The starting design was an antibody Fv modelled against a mostly helical face of human serine/arginine-rich splicing factor 11 (SRSF11). Every structure and outcome described here was computed, and none was measured.

Target sequence: EVIQVTNVSPSASSEQMRTLFGFLGKIDELRLFPPDDSPLPVSSRVCFVKFHDPDSAVVAQHLTNTVFVDRALIVVPYAEG

Starting design: VH: QVQLVESGGGVVQPGRSLRLSCAASGFTFSRYAMHWVRQAPGKGLEWVAIISMRGNNEWYADSVKGRFTISRDNSKNTLYLQMNGLRAEDTAVYYCAKSQYMAGFDYWGQGTLVTVSS VL: EIVLTQSPDFQSVTPKEKVTITCRASQSIGSWLHWYQQKPDQSPKLLIKFASLSFSGVPSRFSGSGSGTDFTLTINSLEAEDAAAYYCHQYMKKPWTFGPGTKVDIK

Modelled complex:
């Protein structure tokens, strides 16, 4: 029910990530690193999304290699181990 | 090739209902959120509603919330808009639109005209 | 709600000359702005996404620039087929709003 999303454009805020992944289903938790208020200049961001429905996490992995803004996302399952 | 074809528009009196359909082909319909966007005659564009890929999340513009319902049937590749309590200000061409993951509306249908007049 | 304004409302331009259309947002939208072309009696077509990235099949004479609140669509050598209305569209925050449009005509 949790995915890791990498290669996220630094121009994407947590609000845009919630909107994008909200097209797949209800989100219980979303964390973006670095966070929206970070002053650090970065070349990319990493986002973790916990879906209410685990099936949404499976569907979300189809977004791997989808161009979002200017670069292709990498969406993989996130395991606790 | 991507095609979106709207139908169901017409002339109706205020307070009545219409149901619009949008038939989709040329892409994997179930992989995209779908939108309705409208344009009053001689006016600009107004976003109306969006539905998620599986039909389990929906959002509406405030001007139509409570009166319009967006839905989809992925087995028939069809998007719907149920419009209840129609008002004169709902008069517009209604377009269905596909979005490439927030990269704007990459494909639009031809539109279907809804005229609400007494 | 984020209000978009466009300037000018209308321009009549000699073929092969440069067209500049501006869009201004009432608050910062980063690069979350898209541009559409709508020819008479047709549905809109996507031209530019994320302020500056061309959509597939769009002629190279179309380009976009800007970020934050001020954005520009440029047609660097106008062709007769470019006569149309042009709309900006923000995808930053619901409700996703459009600019009022700029009509471009051939002189």

Numbering runs sequentially along each chain. Binder residues are marked VH or VL, and the rest belong to the target.

The site centred on target Phe23, which was surrounded by VH Ala33, VH Ile50, VH Ser52, VH Met102 and VL Tyr91 and shared a backbone hydrogen bond with VH Met53. On one flank, VH Arg54 formed a salt bridge with Asp53 and a hydrogen bond with Ser56. On the other, VL Trp32 lay against Ala12, Gln16, Phe68 and Val69.

## Mutant 1: VL position 53

Changing VL Leu53 to Asn lowered predicted affinity. The leucine had only grazed target Val69, yet the mutant could not be placed reliably on the target. So slight a contact does not readily explain the loss.

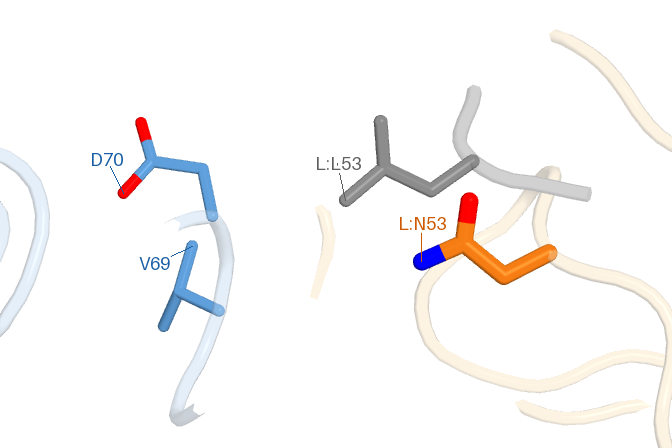
VL Leu53 to Asn near target Val69 and Asp70, with the old side chain gray, the new one orange and target residues blue. In every panel, a dashed line is a polar contact in that particular model; only those that persist from model to model count as bonds in the text.

## Mutant 2: VL position 53

VL Leu53 to Gln ranked better and became the best design so far. The glutamine hydrogen-bonded to the backbone of Val69, and VH Arg31 gained a bond to the backbone of His62. Glutamine carries the same amide as asparagine on a longer stem, so reach probably mattered more than polarity alone.

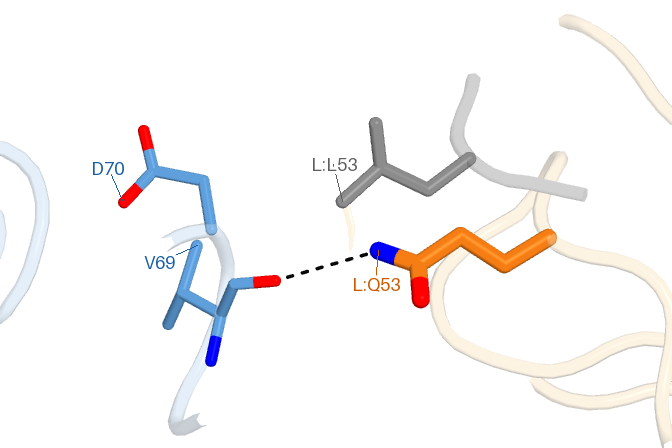
VL Leu53 to Gln, with target Val69 and Asp70.

## Mutant 3: VH position 56

With VH Asn56 to Lys, the modelled interaction got weaker. The asparagine had brushed Leu24, Gly25, Lys26 and Ser56, whereas the lysine found no lasting partner, and the bond from VH Arg31 to His62 disappeared. A positive charge near target Lys26 may have been unwelcome. The asparagine stayed.

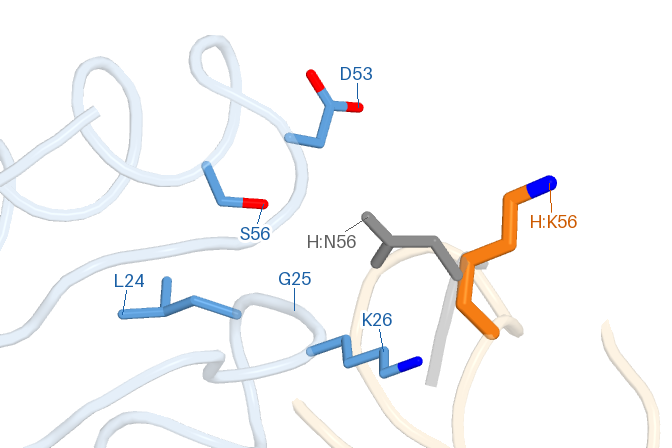
VH Asn56 to Lys among target Leu24, Gly25, Lys26, Asp53 and Ser56.

## Mutant 4: VH position 99

VH Ser99 to Ile left predicted affinity about the same and was not kept. The serine had made no consistent contact, while the isoleucine reached Phe23. VH Arg54 also met Val59, and VH Asn56 hydrogen-bonded to Ser56, but these extra contacts brought no net benefit.

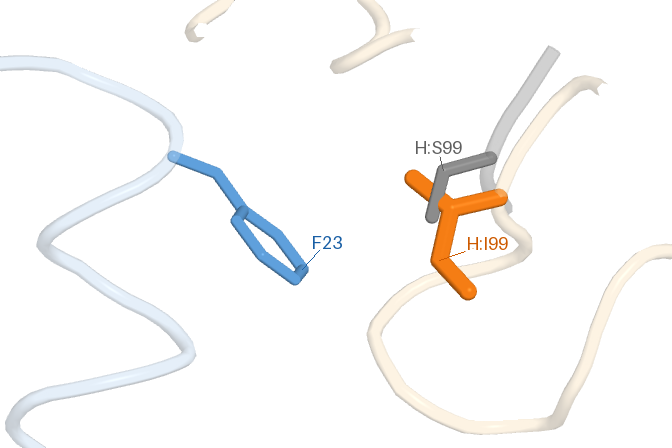
VH Ser99 to Ile beside target Phe23.

## Mutant 5: VH position 99

VH Ser99 to Tyr ranked far worse than the best design so far. No dependable binding arrangement emerged. Since isoleucine had been tolerated, the likeliest reading is that the space beside Phe23 could not take a large aromatic ring.

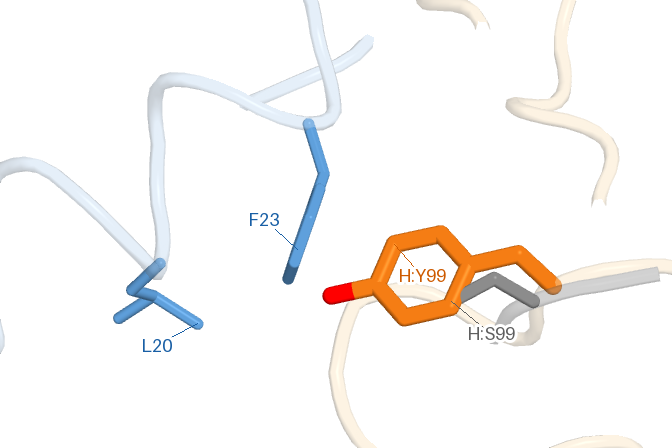
VH Ser99 to Tyr near target Leu20 and Phe23, with the previous binder overlaid on the new pose.

## Mutant 6: VH position 99

Predicted affinity was far higher with VH Ser99 to Asp, which was carried forward. The aspartate lay against Phe23, while VH Arg31 stopped packing against His62 and VL Gln53 lost its bond to Val69. These contacts do not explain the gain, since isoleucine had also reached Phe23 and a carboxylate is no obvious partner for a phenyl ring. The small charged group might have helped to organize the binder's own loops.

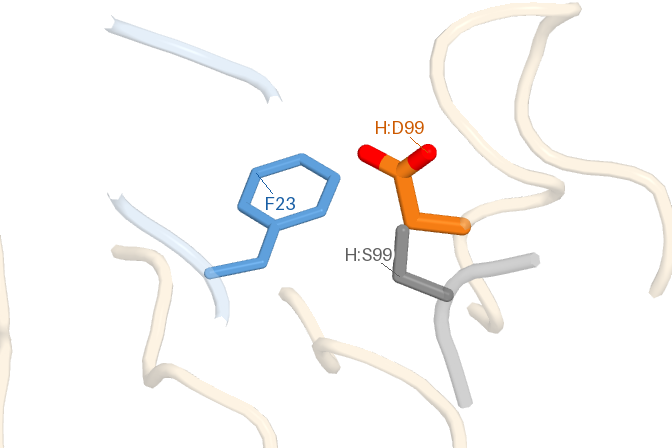
VH Ser99 to Asp beside target Phe23.

## Mutant 7: VH position 33

VH Ala33 to Leu made the modelled interaction far weaker and was dropped. The alanine had sat directly against Phe23, and with leucine the Fv had no convincing placement. The methyl group probably left room for the target's ring that a bulkier side chain took away.

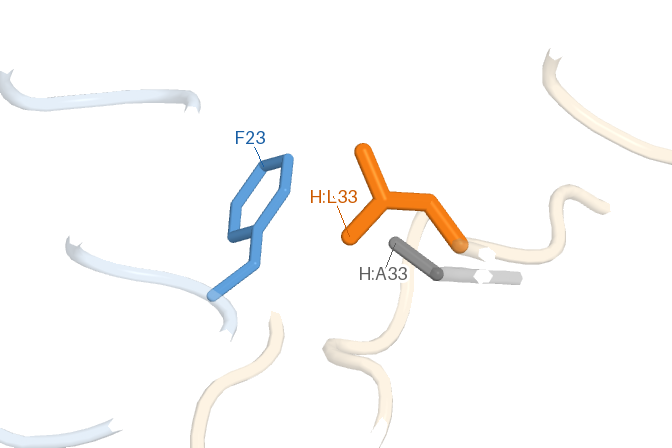
VH Ala33 to Leu next to target Phe23.

## Mutant 8: VH position 53 and VL position 32

Together, VH Met53 to Trp and VL Trp32 to Thr ranked worse, and neither was kept. VH Trp53 preserved the backbone bond to Phe23 and the contact with Leu24, but traded packing against Phe23 for Val59, His62 and Leu63. VL Thr32 offered a hydrogen bond to Gln16 in place of the indole's broad packing and its bond to the Ser11 backbone.

Elsewhere, VH Arg31 engaged His62 and VL Phe50 reached Phe68, but VH Arg54 lost its salt bridge, VH Asn57 left Lys26 and VH Tyr101 left Leu20. Removing the VL ring plausibly cost more than the new contacts returned, although neither substitution was tested alone.

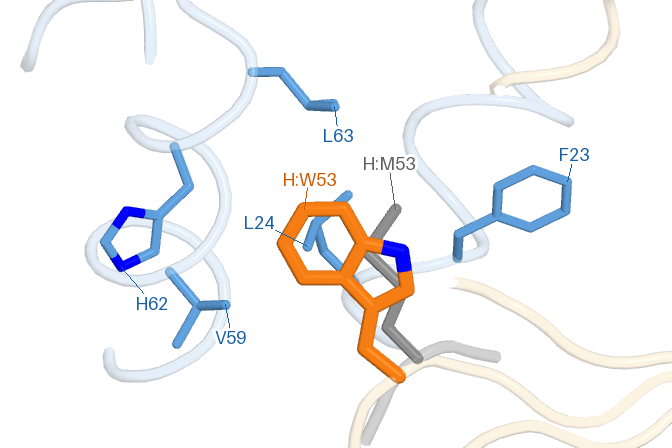
VH Met53 to Trp, with target Phe23, Leu24, Val59, His62 and Leu63.

## Mutant 9: VH position 102

VH Met102 to His gave far lower predicted affinity. The methionine had nestled among Gln16, Thr19, Leu20, Phe23 and Phe68, and without it the model settled on no trustworthy complex. A flexible, nonpolar chain presumably suited this largely hydrophobic patch better than a rigid, polar ring. The methionine was retained.

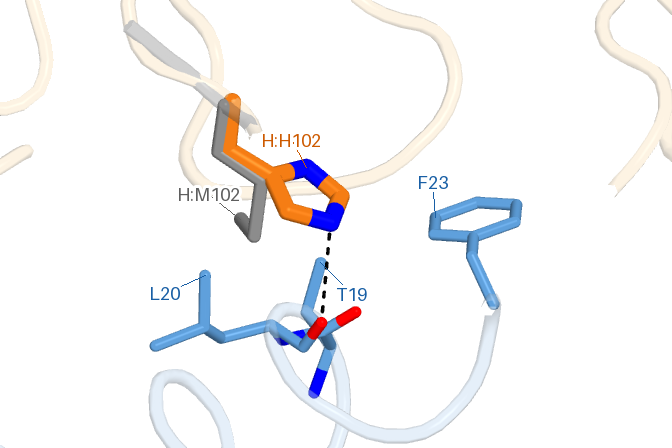
VH Met102 to His near target Thr19, Leu20 and Phe23, with the previous binder overlaid on the new pose.

## Mutant 10: VH positions 54 and 59

The modelled interaction weakened when VH Arg54 to Thr was paired with VH Trp59 to Gln. The arginine had reached Asp53, Ser56 and Val59, whereas the short threonine only skimmed Leu24. The glutamine did not replace the tryptophan's contact with Gly22, where the absence of a side chain lets a flat ring approach the helix. VH Asn57 also lost its packing against Gly25 and Lys26. Either substitution could have been responsible, and both were set aside.

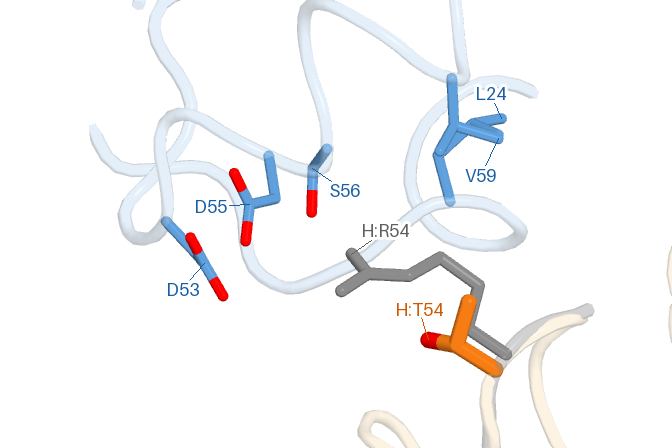
VH Arg54 to Thr, with target Leu24, Asp53, Asp55, Ser56 and Val59.

## Mutant 11: VH position 53 and VL position 92

VH Met53 to Phe with VL Met92 to Trp raised predicted affinity, and both entered the best design so far. Like the methionine, VH Phe53 bonded to the Phe23 backbone and rested against Phe23 and Leu24. VL Trp92 kept its backbone hydrogen bond to Gln16 and added packing against Ser13 and Gln16.

VL Lys94 gained a hydrogen bond to Thr19, while VH Arg54 lost its salt bridge and VH Tyr101 left Leu63. The aromatic rings may have covered the surface more fully while preserving the backbone bonds, but the credit cannot be divided between them.

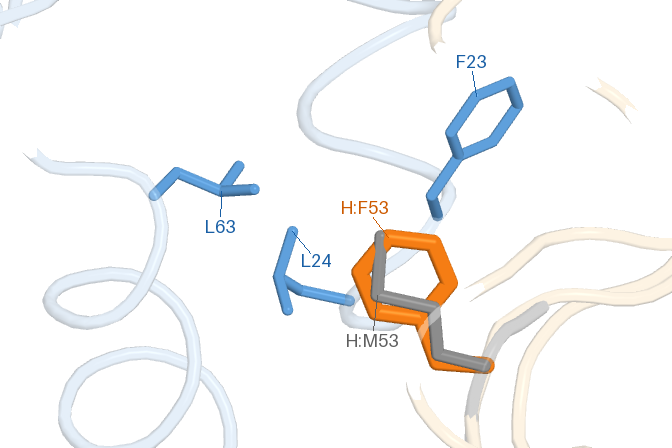
VH Met53 to Phe, with target Phe23, Leu24 and Leu63.

## Mutant 12: VH position 54 and VL position 91

The combination of VH Arg54 to Trp and VL Tyr91 to Ile ranked worse and went no further. The tryptophan exchanged a hydrogen bond to Ser56 for packing against Leu24 and Val59. The isoleucine kept a glancing contact with Gln16 but lost the tyrosine's light touch on Thr19 and Phe23.

Although VL Lys94 gained a salt bridge to Glu15, VH Asn56 lost its bond to the Leu24 backbone, VH Asn57 left Lys26 and VH Trp59 left Gly22. The bulky indole may have disturbed that VH loop, though the VL substitution could also have contributed.

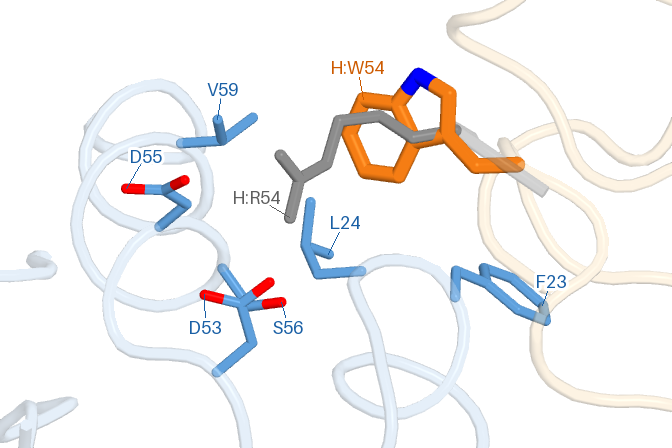
VH Arg54 to Trp among target Phe23, Leu24, Asp53, Asp55, Ser56 and Val59.

## Mutant 13: VH positions 56 and 102

Predicted affinity fell steeply with VH Asn56 to Ile plus VH Met102 to His, and both were discarded. The asparagine had bonded to the Leu24 backbone and the methionine had covered the patch beside Phe23, but the mutant's placement was too uncertain to assign contacts. The histidine alone had already caused a large loss, so little can be inferred about the isoleucine.

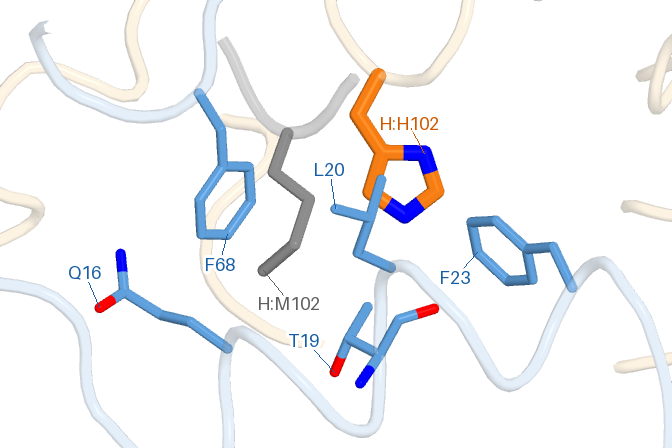
VH Met102 to His, with target Gln16, Thr19, Leu20, Phe23 and Phe68.

## Mutant 14: VL position 94

VL Lys94 to Tyr ranked far worse and was not kept. The lysine had hydrogen-bonded to Thr19, and the mutant yielded no reliable complex. A stiff ring may not have fitted where the flexible chain had, since that bond alone hardly explains so large a drop.

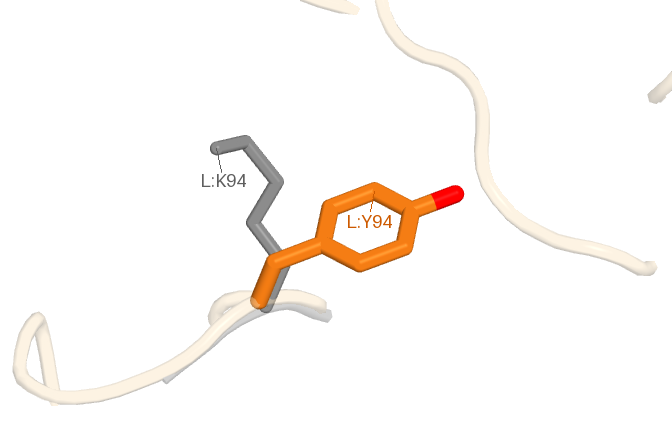
VL Lys94 to Tyr, with the previous binder overlaid on the new pose and no target residue near enough to draw.

## What the predictions favored

The best design overall was mutant 11, which ranked far better than the start and had a confidently predicted interface. It carried VH Met53 to Phe, VH Ser99 to Asp, VL Leu53 to Gln and VL Met92 to Trp.

Final design: VH: QVQLVESGGGVVQPGRSLRLSCAASGFTFSRYAMHWVRQAPGKGLEWVAIISFRGNNEWYADSVKGRFTISRDNSKNTLYLQMNGLRAEDTAVYYCAKDQYMAGFDYWGQGTLVTVSS VL: EIVLTQSPDFQSVTPKEKVTITCRASQSIGSWLHWYQQKPDQSPKLLIKFASQSFSGVPSRFSGSGSGTDFTLTINSLEAEDAAAYYCHQYWKKPWTFGPGTKVDIK

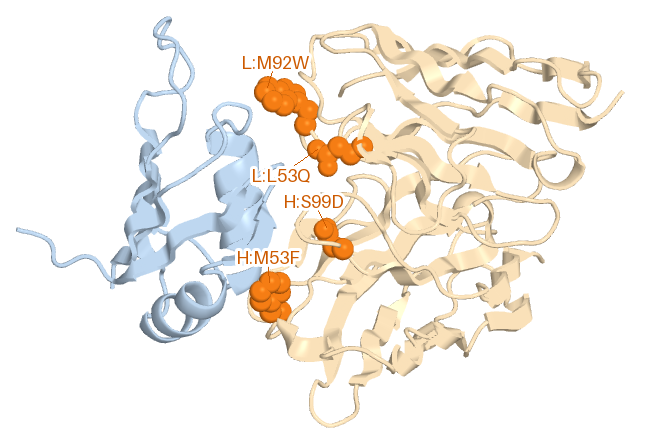
The final complex, with the target pale blue, the binder pale orange and side chains that differ from the start shown as orange spheres.

The predictions favored a close fit around target Phe23, with a small alanine at VH 33, aspartate at VH 99 and a flexible, nonpolar methionine at VH 102. Around that core they preferred phenylalanine at VH 53 and tryptophan at VL 92, tested only as a pair. Glutamine was favored at VL 53, although its hydrogen bond did not persist.

The best design also kept flat rings at VL Trp32 and VH Trp59, and polar side chains at VH Arg54, VH Asn56 and VL Lys94 for hydrogen bonds to Ser56, the Leu24 backbone and Thr19, respectively. Some of that evidence came only from paired substitutions.

The predictions argued most strongly against leucine at VH 33, tyrosine at VH 99 or VL 94, and histidine at VH 102. More broadly, they suggested avoiding extra bulk in the tight space around Phe23, and not assuming that an added contact makes a better design.